Biochemist: The target is a zinc-ribbon domain-containing protein from Oscillibacter: MDERLQEILDTVQKTAVEMGSAAGDLISAAGQRASSMLSVSKLNVRAADLKAQRSVLLQEVGSMVYGTHVGQIADSDTLLEKLREIDRVNQEIDRVNAEITRLRQSARVCPLCGADAKPGDTFCRHCGTRL

The starting minibinder has 94 residues: SVLREFKRIANKFKEKFKNQIVEIGEEIGDEEYQRELIRELDSKFEKHFKYVDKRSRPLSEEEKRYFLADEMGEFSFEMFEFMKEAILEARRRQ

The two are predicted to dock like this:
Amino acid sequence: MDERLQEILDTVQKTAVEMGSAAGDLISAAGQRASSMLSVSKLNVRAADLKAQRSVLLQEVGSMVYGTHVGQIADSDTLLEKLREIDRVNQEIDRVNAEITRLRQSARVCPLCGADAKPGDTFCRHCGTRL
Amino acid sequence: SVLREFKRIANKFKEKFKNQIVEIGEEIGDEEYQRELIRELDSKFEKHFKYVDKRSRPLSEEEKRYFLADEMGEFSFEMFEFMKEAILEARRRQ
């Protein structure tokens, strides 16, 4: 009954796999060899997002603190909640940075392209990135 | 630029998915459903392009390469799920 729809679904799956595989055209073929390299890039983006969130929170806290200096009534519950939120964001930044460090310290793999590094190399032989 | 290359590749696959939506609509004889799916396809790609434009802007060219490669992978999975649900709904409409 739905043999044609199943054929279309099979083609959709093949197309989606091809689309995911086309990611390699955006980076060198060597960069697709290590999933840990893609993880480092994703973690770097996550860290940048968290730092942007922290910057907004710090600005809000700074405005509240300056407001108390110029005589505005302090809202200590709101200030405390924002400080706790900053703590949570800092903890997540630390966790992300630690994971990036762990991935880079698995040592034998270039952090950008994923190529194996030989002992003693100071630069990746594939992409030239400092190890 | 890497963003331009990302969009070129993504648009190639958008056309393949669009052709598959046409095949779905023809199989079940439902042009309105077909048009609805095409509008959703267009919207998903437009939203994703806006998202990657914004999120890639502060990145170096090297960082953009890995960010956009990862986003292509995640988007391809989202597209598979979208098309799979579209086919399941097409079966229900038969």
């Amino acid at each position: 009954m739905d043999e044609r729809l199943q054929e279309i679904l099979d083609t959709v799956q093949k197309t989606a796999v091809e689309m995911g595989s086309a990611a390699g055209d955006l980076i060198s073929a060597a960069g697709q060899r290590a999933s840990s390299m893609l993880s480092v890039s994703k973690l770097n983006v996550r860290a940048a997002d968290l730092k942007a969130q922290r910057s907004v929170l710090l600005q809000e806290v700074g405005s509240m603190v300056y407001g108390t200096h110029v005589g505005q009534i302090a809202d200590s519950d709101t200030l405390l909640e924002k400080l706790r939120e900053i703590d949570r964001v800092n903890q997540e930044i630390d966790r992300v940075n630690a994971e990036i460090t762990r991935l880079r310290q698995s040592a034998r793999v270039c952090p950008l392209c994923g190529a194996d590094a030989k002992p003693g190399d100071t630069f990746c032989r594939h992409c030239g990135t400092r190890l | 630029s890497v963003l331009r290359e990302f969009k070129r590749i993504a648009n190639k696959f958008k056309e393949k998915f669009k052709n598959q939506i046409v095949e779905i609509g023809e199989e079940i004889g439902d042009e309105e459903y077909q048009r609805e799916l095409i509008r959703e396809l267009d919207s998903k790609f437009e939203k994703h392009f806006k998202y990657v434009d914004k999120r890639s802007r502060p990145l170096s060219e090297e960082e953009k390469r890995y960010f956009l490669a990862d986003e292509m992978g995640e988007f391809s999975f989202e597209m598979f799920e979208f098309m799979k649900e579209a086919i399941l709904e097409a079966r229900r409409r038969q």

Where do they meet?

Structural biologist: The binder's first and third helices cover a largely hydrophobic, helical stretch of the target, from L5 through M19 to I27, with charged D2, R4 and E18 alongside. All structures and binding changes here are computed, not measured.

Biochemist: How does binding shift with F13→A and E62→D in the binder?

Structural biologist: It isn't predicted to shift. F13, in the first helix, covers target T15, E18, M19 and A22. Alanine keeps only M19, but binder I9 picks up A22, perhaps compensating. Position 62 has no steady contact either way.

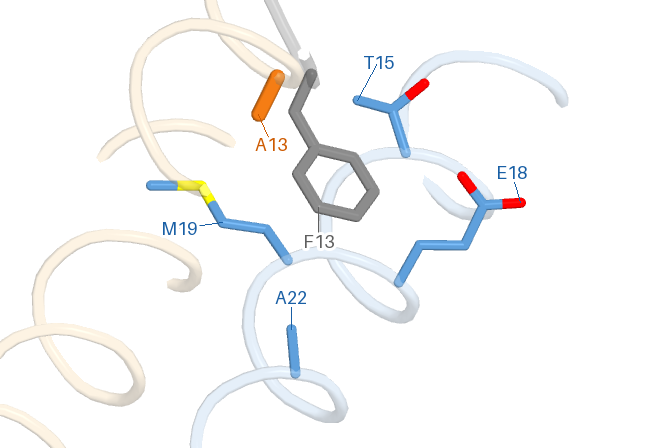
F13→A near target T15, E18, M19 and A22, with the old side chain gray, the new orange and target residues blue. These views use one predicted model apiece and draw its polar contacts as dashes; the description keeps to bonds found in a majority of the models.

Biochemist: Can I order F13→V with A90→G without losing binding?

Structural biologist: No, predicted binding drops. Valine also keeps only M19, while glycine gives up the third helix's contact from position 90 to target L5. Since alanine is tolerated at 13, I suspect the helix-weakening glycine, though nothing isolates it.

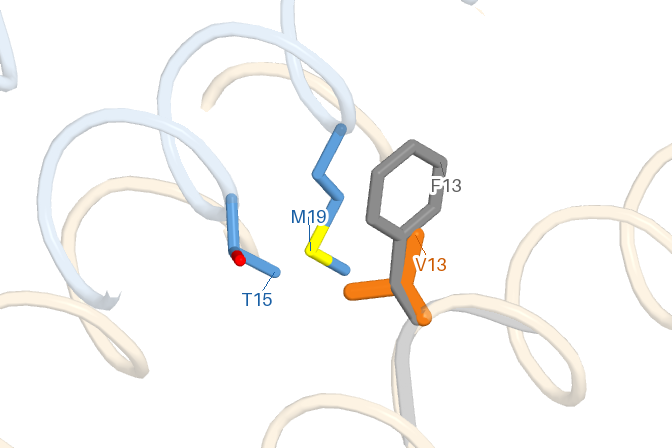
F13→V near target T15 and M19.

Biochemist: Where does G73→I with E81→L land?

Structural biologist: Above the start in the predictions, so it becomes the working design. In the third helix, G73 only grazes target G20, whereas isoleucine fits against G20, A23 and M37. L81 reaches target A48, where glutamate had no steady contact. Both plausibly bury more nonpolar surface.

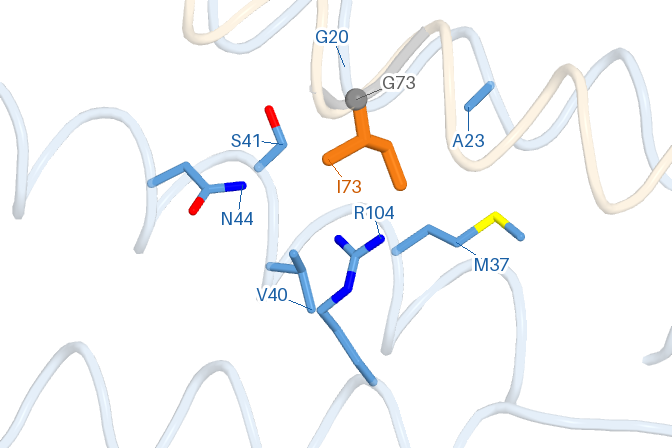
G73→I near target G20, A23 and M37.

Biochemist: Does E5→S with F13→A raise, lower or preserve binding?

Structural biologist: It preserves predicted binding. Serine nearly loses the first-helix contact that E5 makes with target L26, and A13 again keeps only M19. Neither larger side chain seems essential.

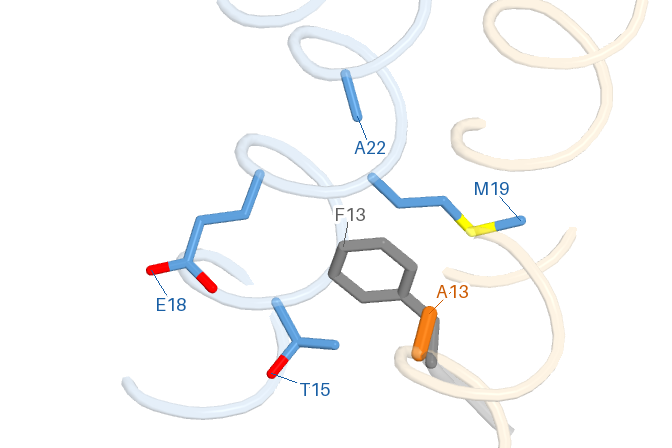
F13→A near target T15, E18, M19 and A22.

Biochemist: What do F80→Y and R91→N do to affinity?

Structural biologist: They raise predicted affinity, and both join the working design. Y80 keeps the ring against target V12, Q13 and A16, but leaves V45, A48 and D49. Near the third helix's end, N91 trades arginine's D2 salt bridge and Q6 hydrogen bond for a hydrogen bond to D2's backbone, keeping L5 and adding M1. Either mutation could be responsible.

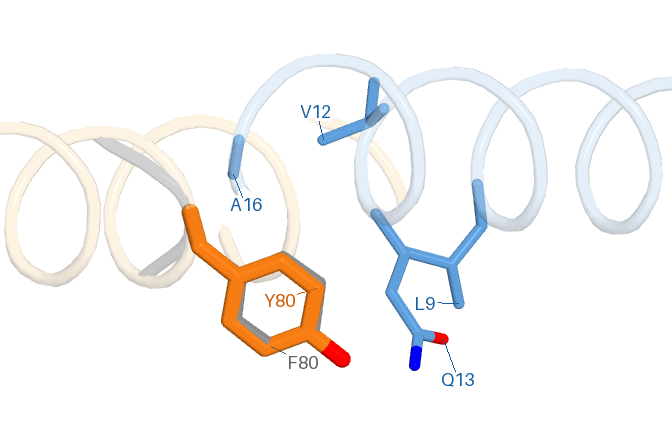
F80→Y near target V12, Q13 and A16.

Biochemist: Is Q20→L with S76→A predicted to bind better?

Structural biologist: No, comparably. In the first helix, leucine loses glutamine's hydrogen bond to target T15 but adds I8 and T11 alongside V12, perhaps an even trade. Position 76 touches M19 either way.

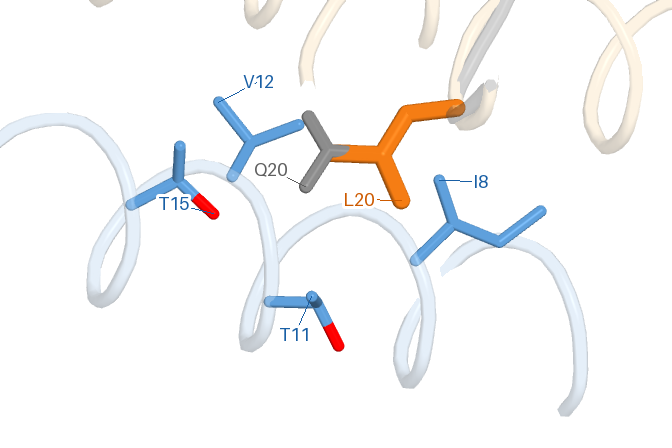
Q20→L near target I8, T11, V12 and T15.

Biochemist: How does binding shift with L68→Y and N91→M?

Structural biologist: Downward, by prediction. Either residue at 68 only brushes target L26. Methionine keeps L5 but loses M1 and cannot make asparagine's hydrogen bond to the D2 backbone, which may be the cost.

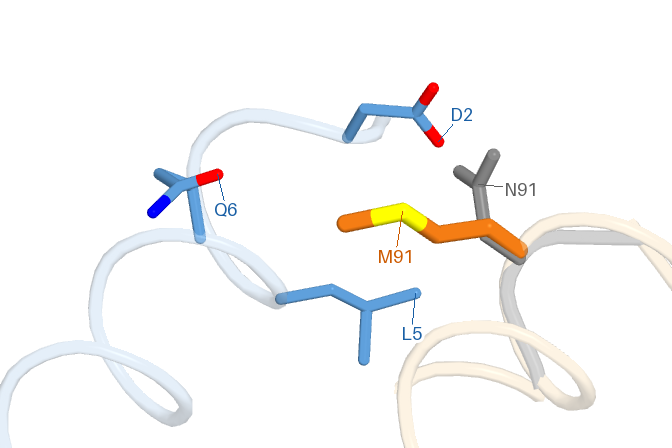
N91→M near target D2, L5 and Q6.

Biochemist: Can I safely order F13→L with E27→W?

Structural biologist: No, predicted binding falls sharply. Leucine keeps target E18 and M19 but loses T15 and A22. Late in the first helix, tryptophan keeps glutamate's D2, R4 and L5 contacts and replaces a like-charge approach to D2 with a hydrogen bond. Binder A90 and Q94 lose their contacts nearby, so its bulk may disturb that end.

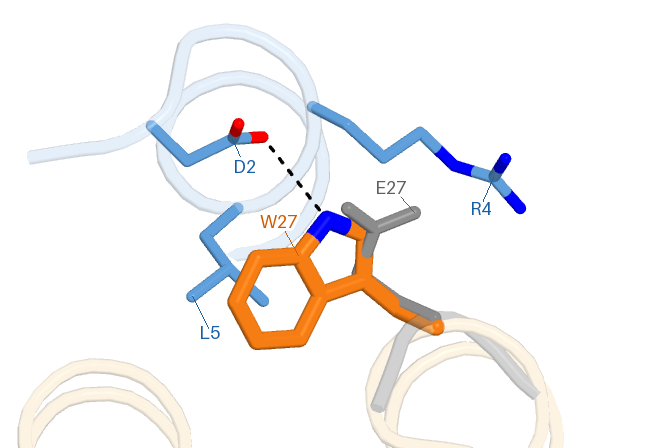
E27→W near target D2, R4 and L5.

Biochemist: Where does K84→R with N91→F land?

Structural biologist: Below the working design, as modelled. Arginine leaves target L9 for a salt bridge with D49. Phenylalanine touches M1, R4, L5 and I8, but the D2 backbone bond goes, and binder E23 and I24 lose I8. Both hydrophobic replacements of N91 thus appear in weaker mutants.

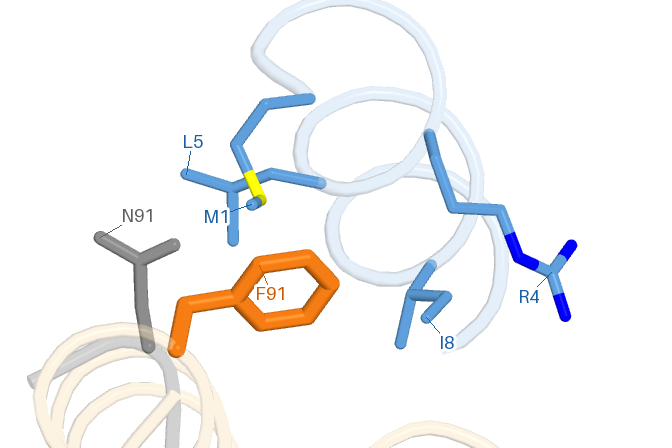
N91→F near target M1, R4, L5 and I8.

Biochemist: Does F6→A with S76→A raise, lower or preserve binding?

Structural biologist: It should preserve it, the predictions say. A6 still touches target L26, and A76 still touches M19, so the ring and hydroxyl look dispensable.

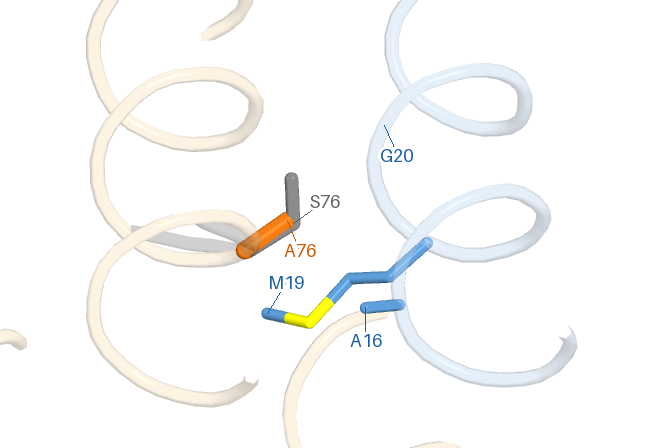
S76→A near target A16, M19 and G20.

Biochemist: What do M72→F and I87→A do to affinity?

Structural biologist: They lower predicted affinity. Both sit in the third helix. F72 adds target A22 to methionine's M19 and A23, though binder I73 loses G20. I87 nestles among target L5, I8 and L9, whereas alanine just skims M1 and L5, probably leaving that hydrophobic patch underfilled.

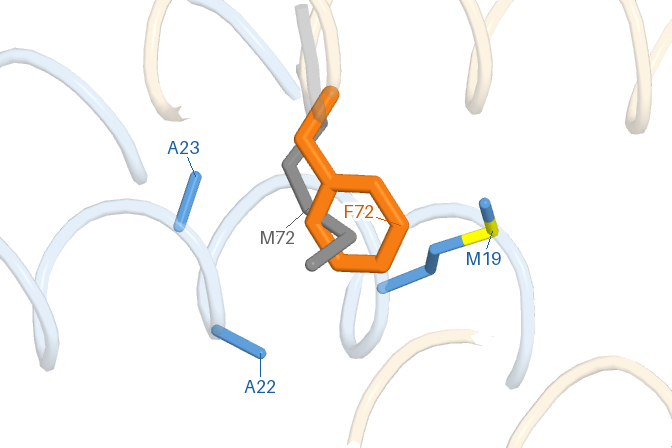
M72→F near target M19, A22 and A23.

Biochemist: Is F17→V with I73→Y predicted to bind better?

Structural biologist: No, far worse. Valine loses the first-helix ring's contact with target M19 and hardly reaches T15. Y73 leaves G20 and A23 for M37, L38 and S41, perhaps too large for isoleucine's niche. Either could hurt.

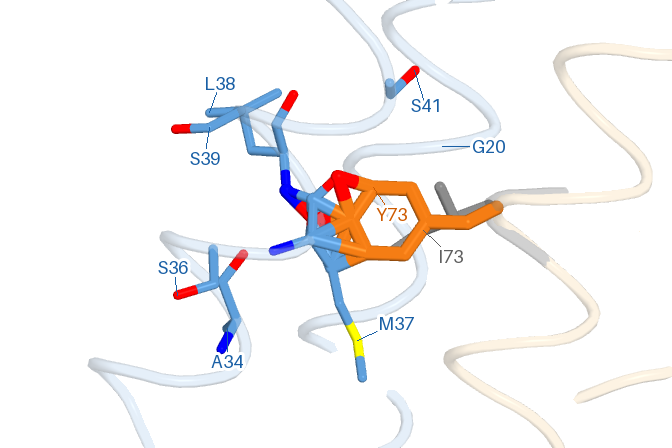
I73→Y near target G20, M37, L38 and S41.

Biochemist: How does binding shift with I24→Q and I87→M?

Structural biologist: The predicted shift is downward. Polar Q24 nearly loses isoleucine's contact with target I8, and M87 keeps I8 but loses L5 and L9. Thinner coverage of that patch is a likely reason.

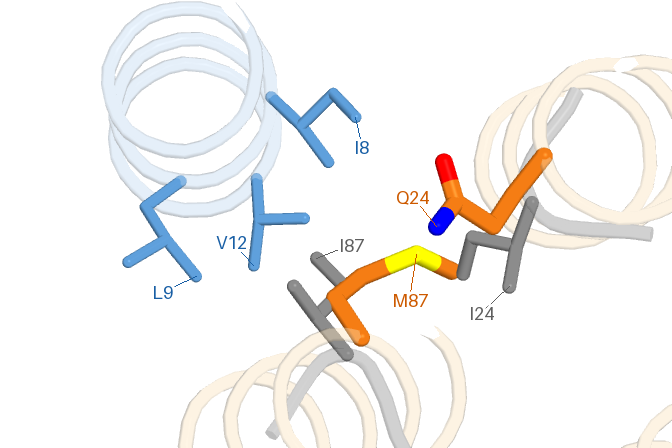
I87→M and I24→Q near target I8, L9 and V12.

Biochemist: Can I order E27→A with I87→V without losing binding?

Structural biologist: Yes, predicted binding holds steady. A27 drops glutamate's side-chain contacts, including the like-charge approach to target D2, and makes a backbone hydrogen bond to R4. Valine trades I8 for M1 but keeps L5 and L9, suggesting that a branched side chain suits 87. N91's backbone bond also disappears, so it isn't indispensable.

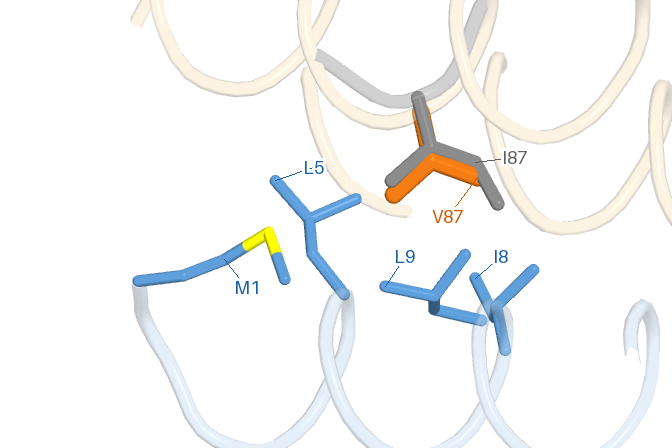
I87→V near target M1, L5, I8 and L9.

Biochemist: Where does I28→M with D70→H land?

Structural biologist: On par, as computed. Methionine loses only isoleucine's faint contact with target L5, and neither residue at 70 makes a steady contact here.

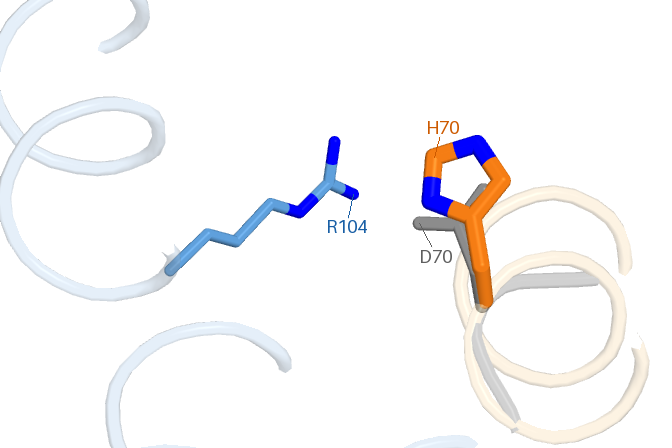
D70→H near target R104.

Biochemist: Does F13→Y with F77→A raise, lower or preserve binding?

Structural biologist: It raises predicted binding, and the working design takes both. Tyrosine keeps target T15, E18 and M19 but loses A22. In the third helix, F77 has no steady contact, while alanine lightly meets N44 and A48. Binder I73 gains N44 and F17 gains A16, so removing the ring may let the helices settle, although the pair isn't separated.

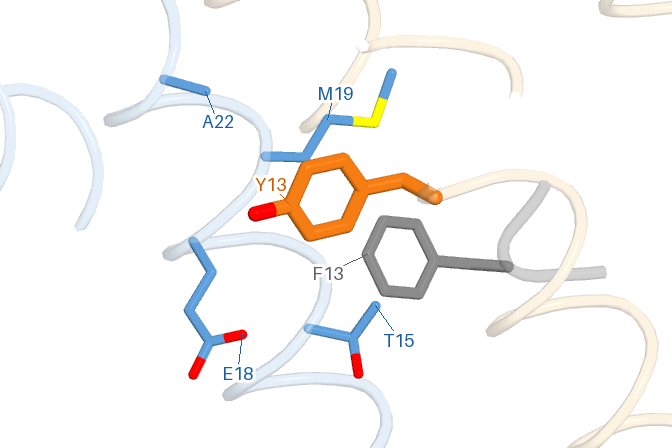
F13→Y near target T15, E18, M19 and A22.

Biochemist: What do R65→Q and L68→H do to affinity?

Structural biologist: They lower predicted affinity greatly. Early in the third helix, R65 hydrogen-bonds to target L26's backbone, while glutamine bonds to S28's instead. H68 loses leucine's slight L26 contact, and binder L81 loses A48. The helix may shift, but these contacts don't fully explain so large a drop.

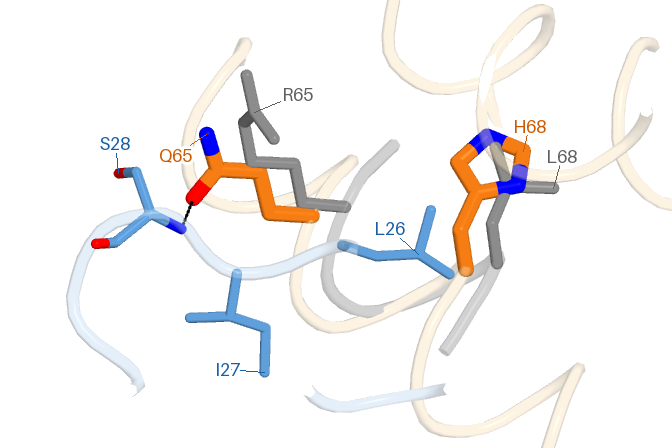
R65→Q and L68→H near target L26, I27 and S28.

Biochemist: Is Q20→V with D70→E predicted to bind better?

Structural biologist: No, about the same. Valine loses the hydrogen bond to target T15 and only skims I8, T11 and V12, so position 20 again looks tolerant. D70 now forms a salt bridge with target R104, which glutamate retains.

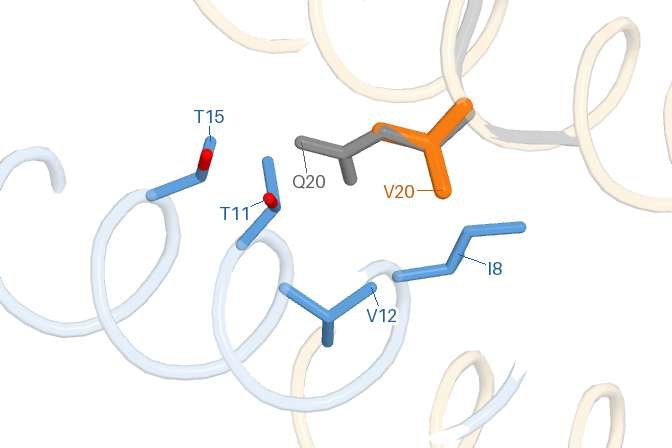
Q20→V near target I8, T11, V12 and T15.

Biochemist: How does binding shift with M72→K and Q94→V?

Structural biologist: Steeply downward in the prediction, with a different pose. Lysine loses methionine's contacts with target M19 and A23, and the terminal residue 94 abandons its D2 hydrogen bond and lands on I27. A charge probably suits that nonpolar patch poorly, though valine may contribute.

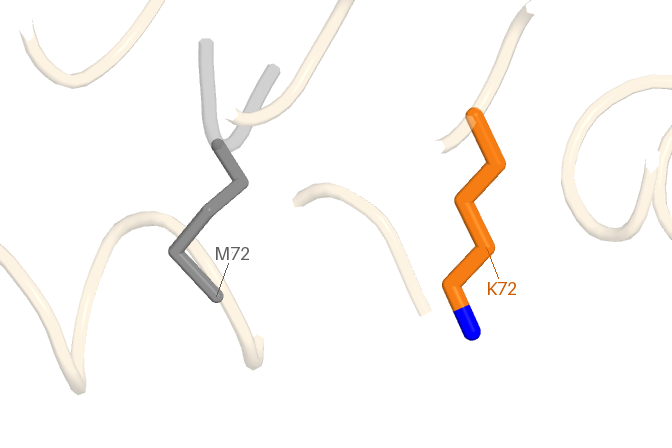
M72→K, with no target residue close enough to be drawn.

Biochemist: Which design is best overall?

Structural biologist: The one carrying F13→Y, G73→I, F77→A, F80→Y, E81→L and R91→N, confidently modelled and predicted to bind far better than the start: SVLREFKRIANKYKEKFKNQIVEIGEEIGDEEYQRELIRELDSKFEKHFKYVDKRSRPLSEEEKRYFLADEMIEFSAEMYLFMKEAILEANRRQ

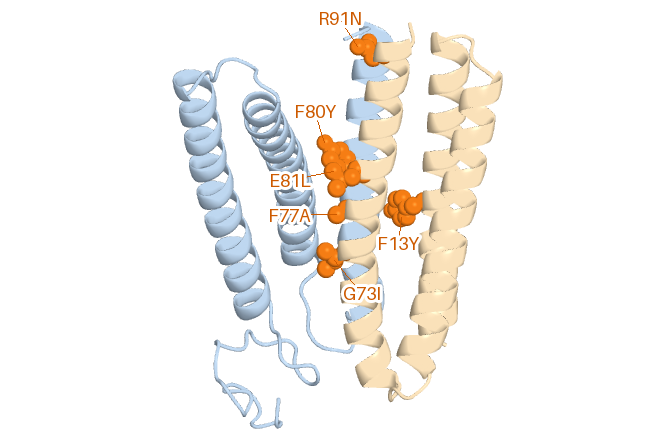
The final complex, with target pale blue, binder pale orange and changed side chains as orange spheres.

Biochemist: So what does this target want?

Structural biologist: The predictions favor close-fitting hydrophobic coverage, with the caveat that mutations come in pairs. In the binder, that means F17 and M72 on target M19, I73 against A23 and M37, L81 on A48, and I24 with isoleucine or valine at 87 over the L5, I8 and L9 patch.

They also favor tyrosines at 13 and 80, the latter hydrogen-bonding to target D49 in the final model, and a small residue at 77. At the edges, R65 and N91 supply hydrogen bonds to target backbone. Positions 5, 6, 20, 70 and 76 tolerate the changes tried.

The predictions argue against a charge at 72, aromatic bulk at 27 or 73, shrinking 17, a polar residue at 24, alanine or methionine at 87, glycine at 90, hydrophobic replacements at 91, and changing R65 and L68 together.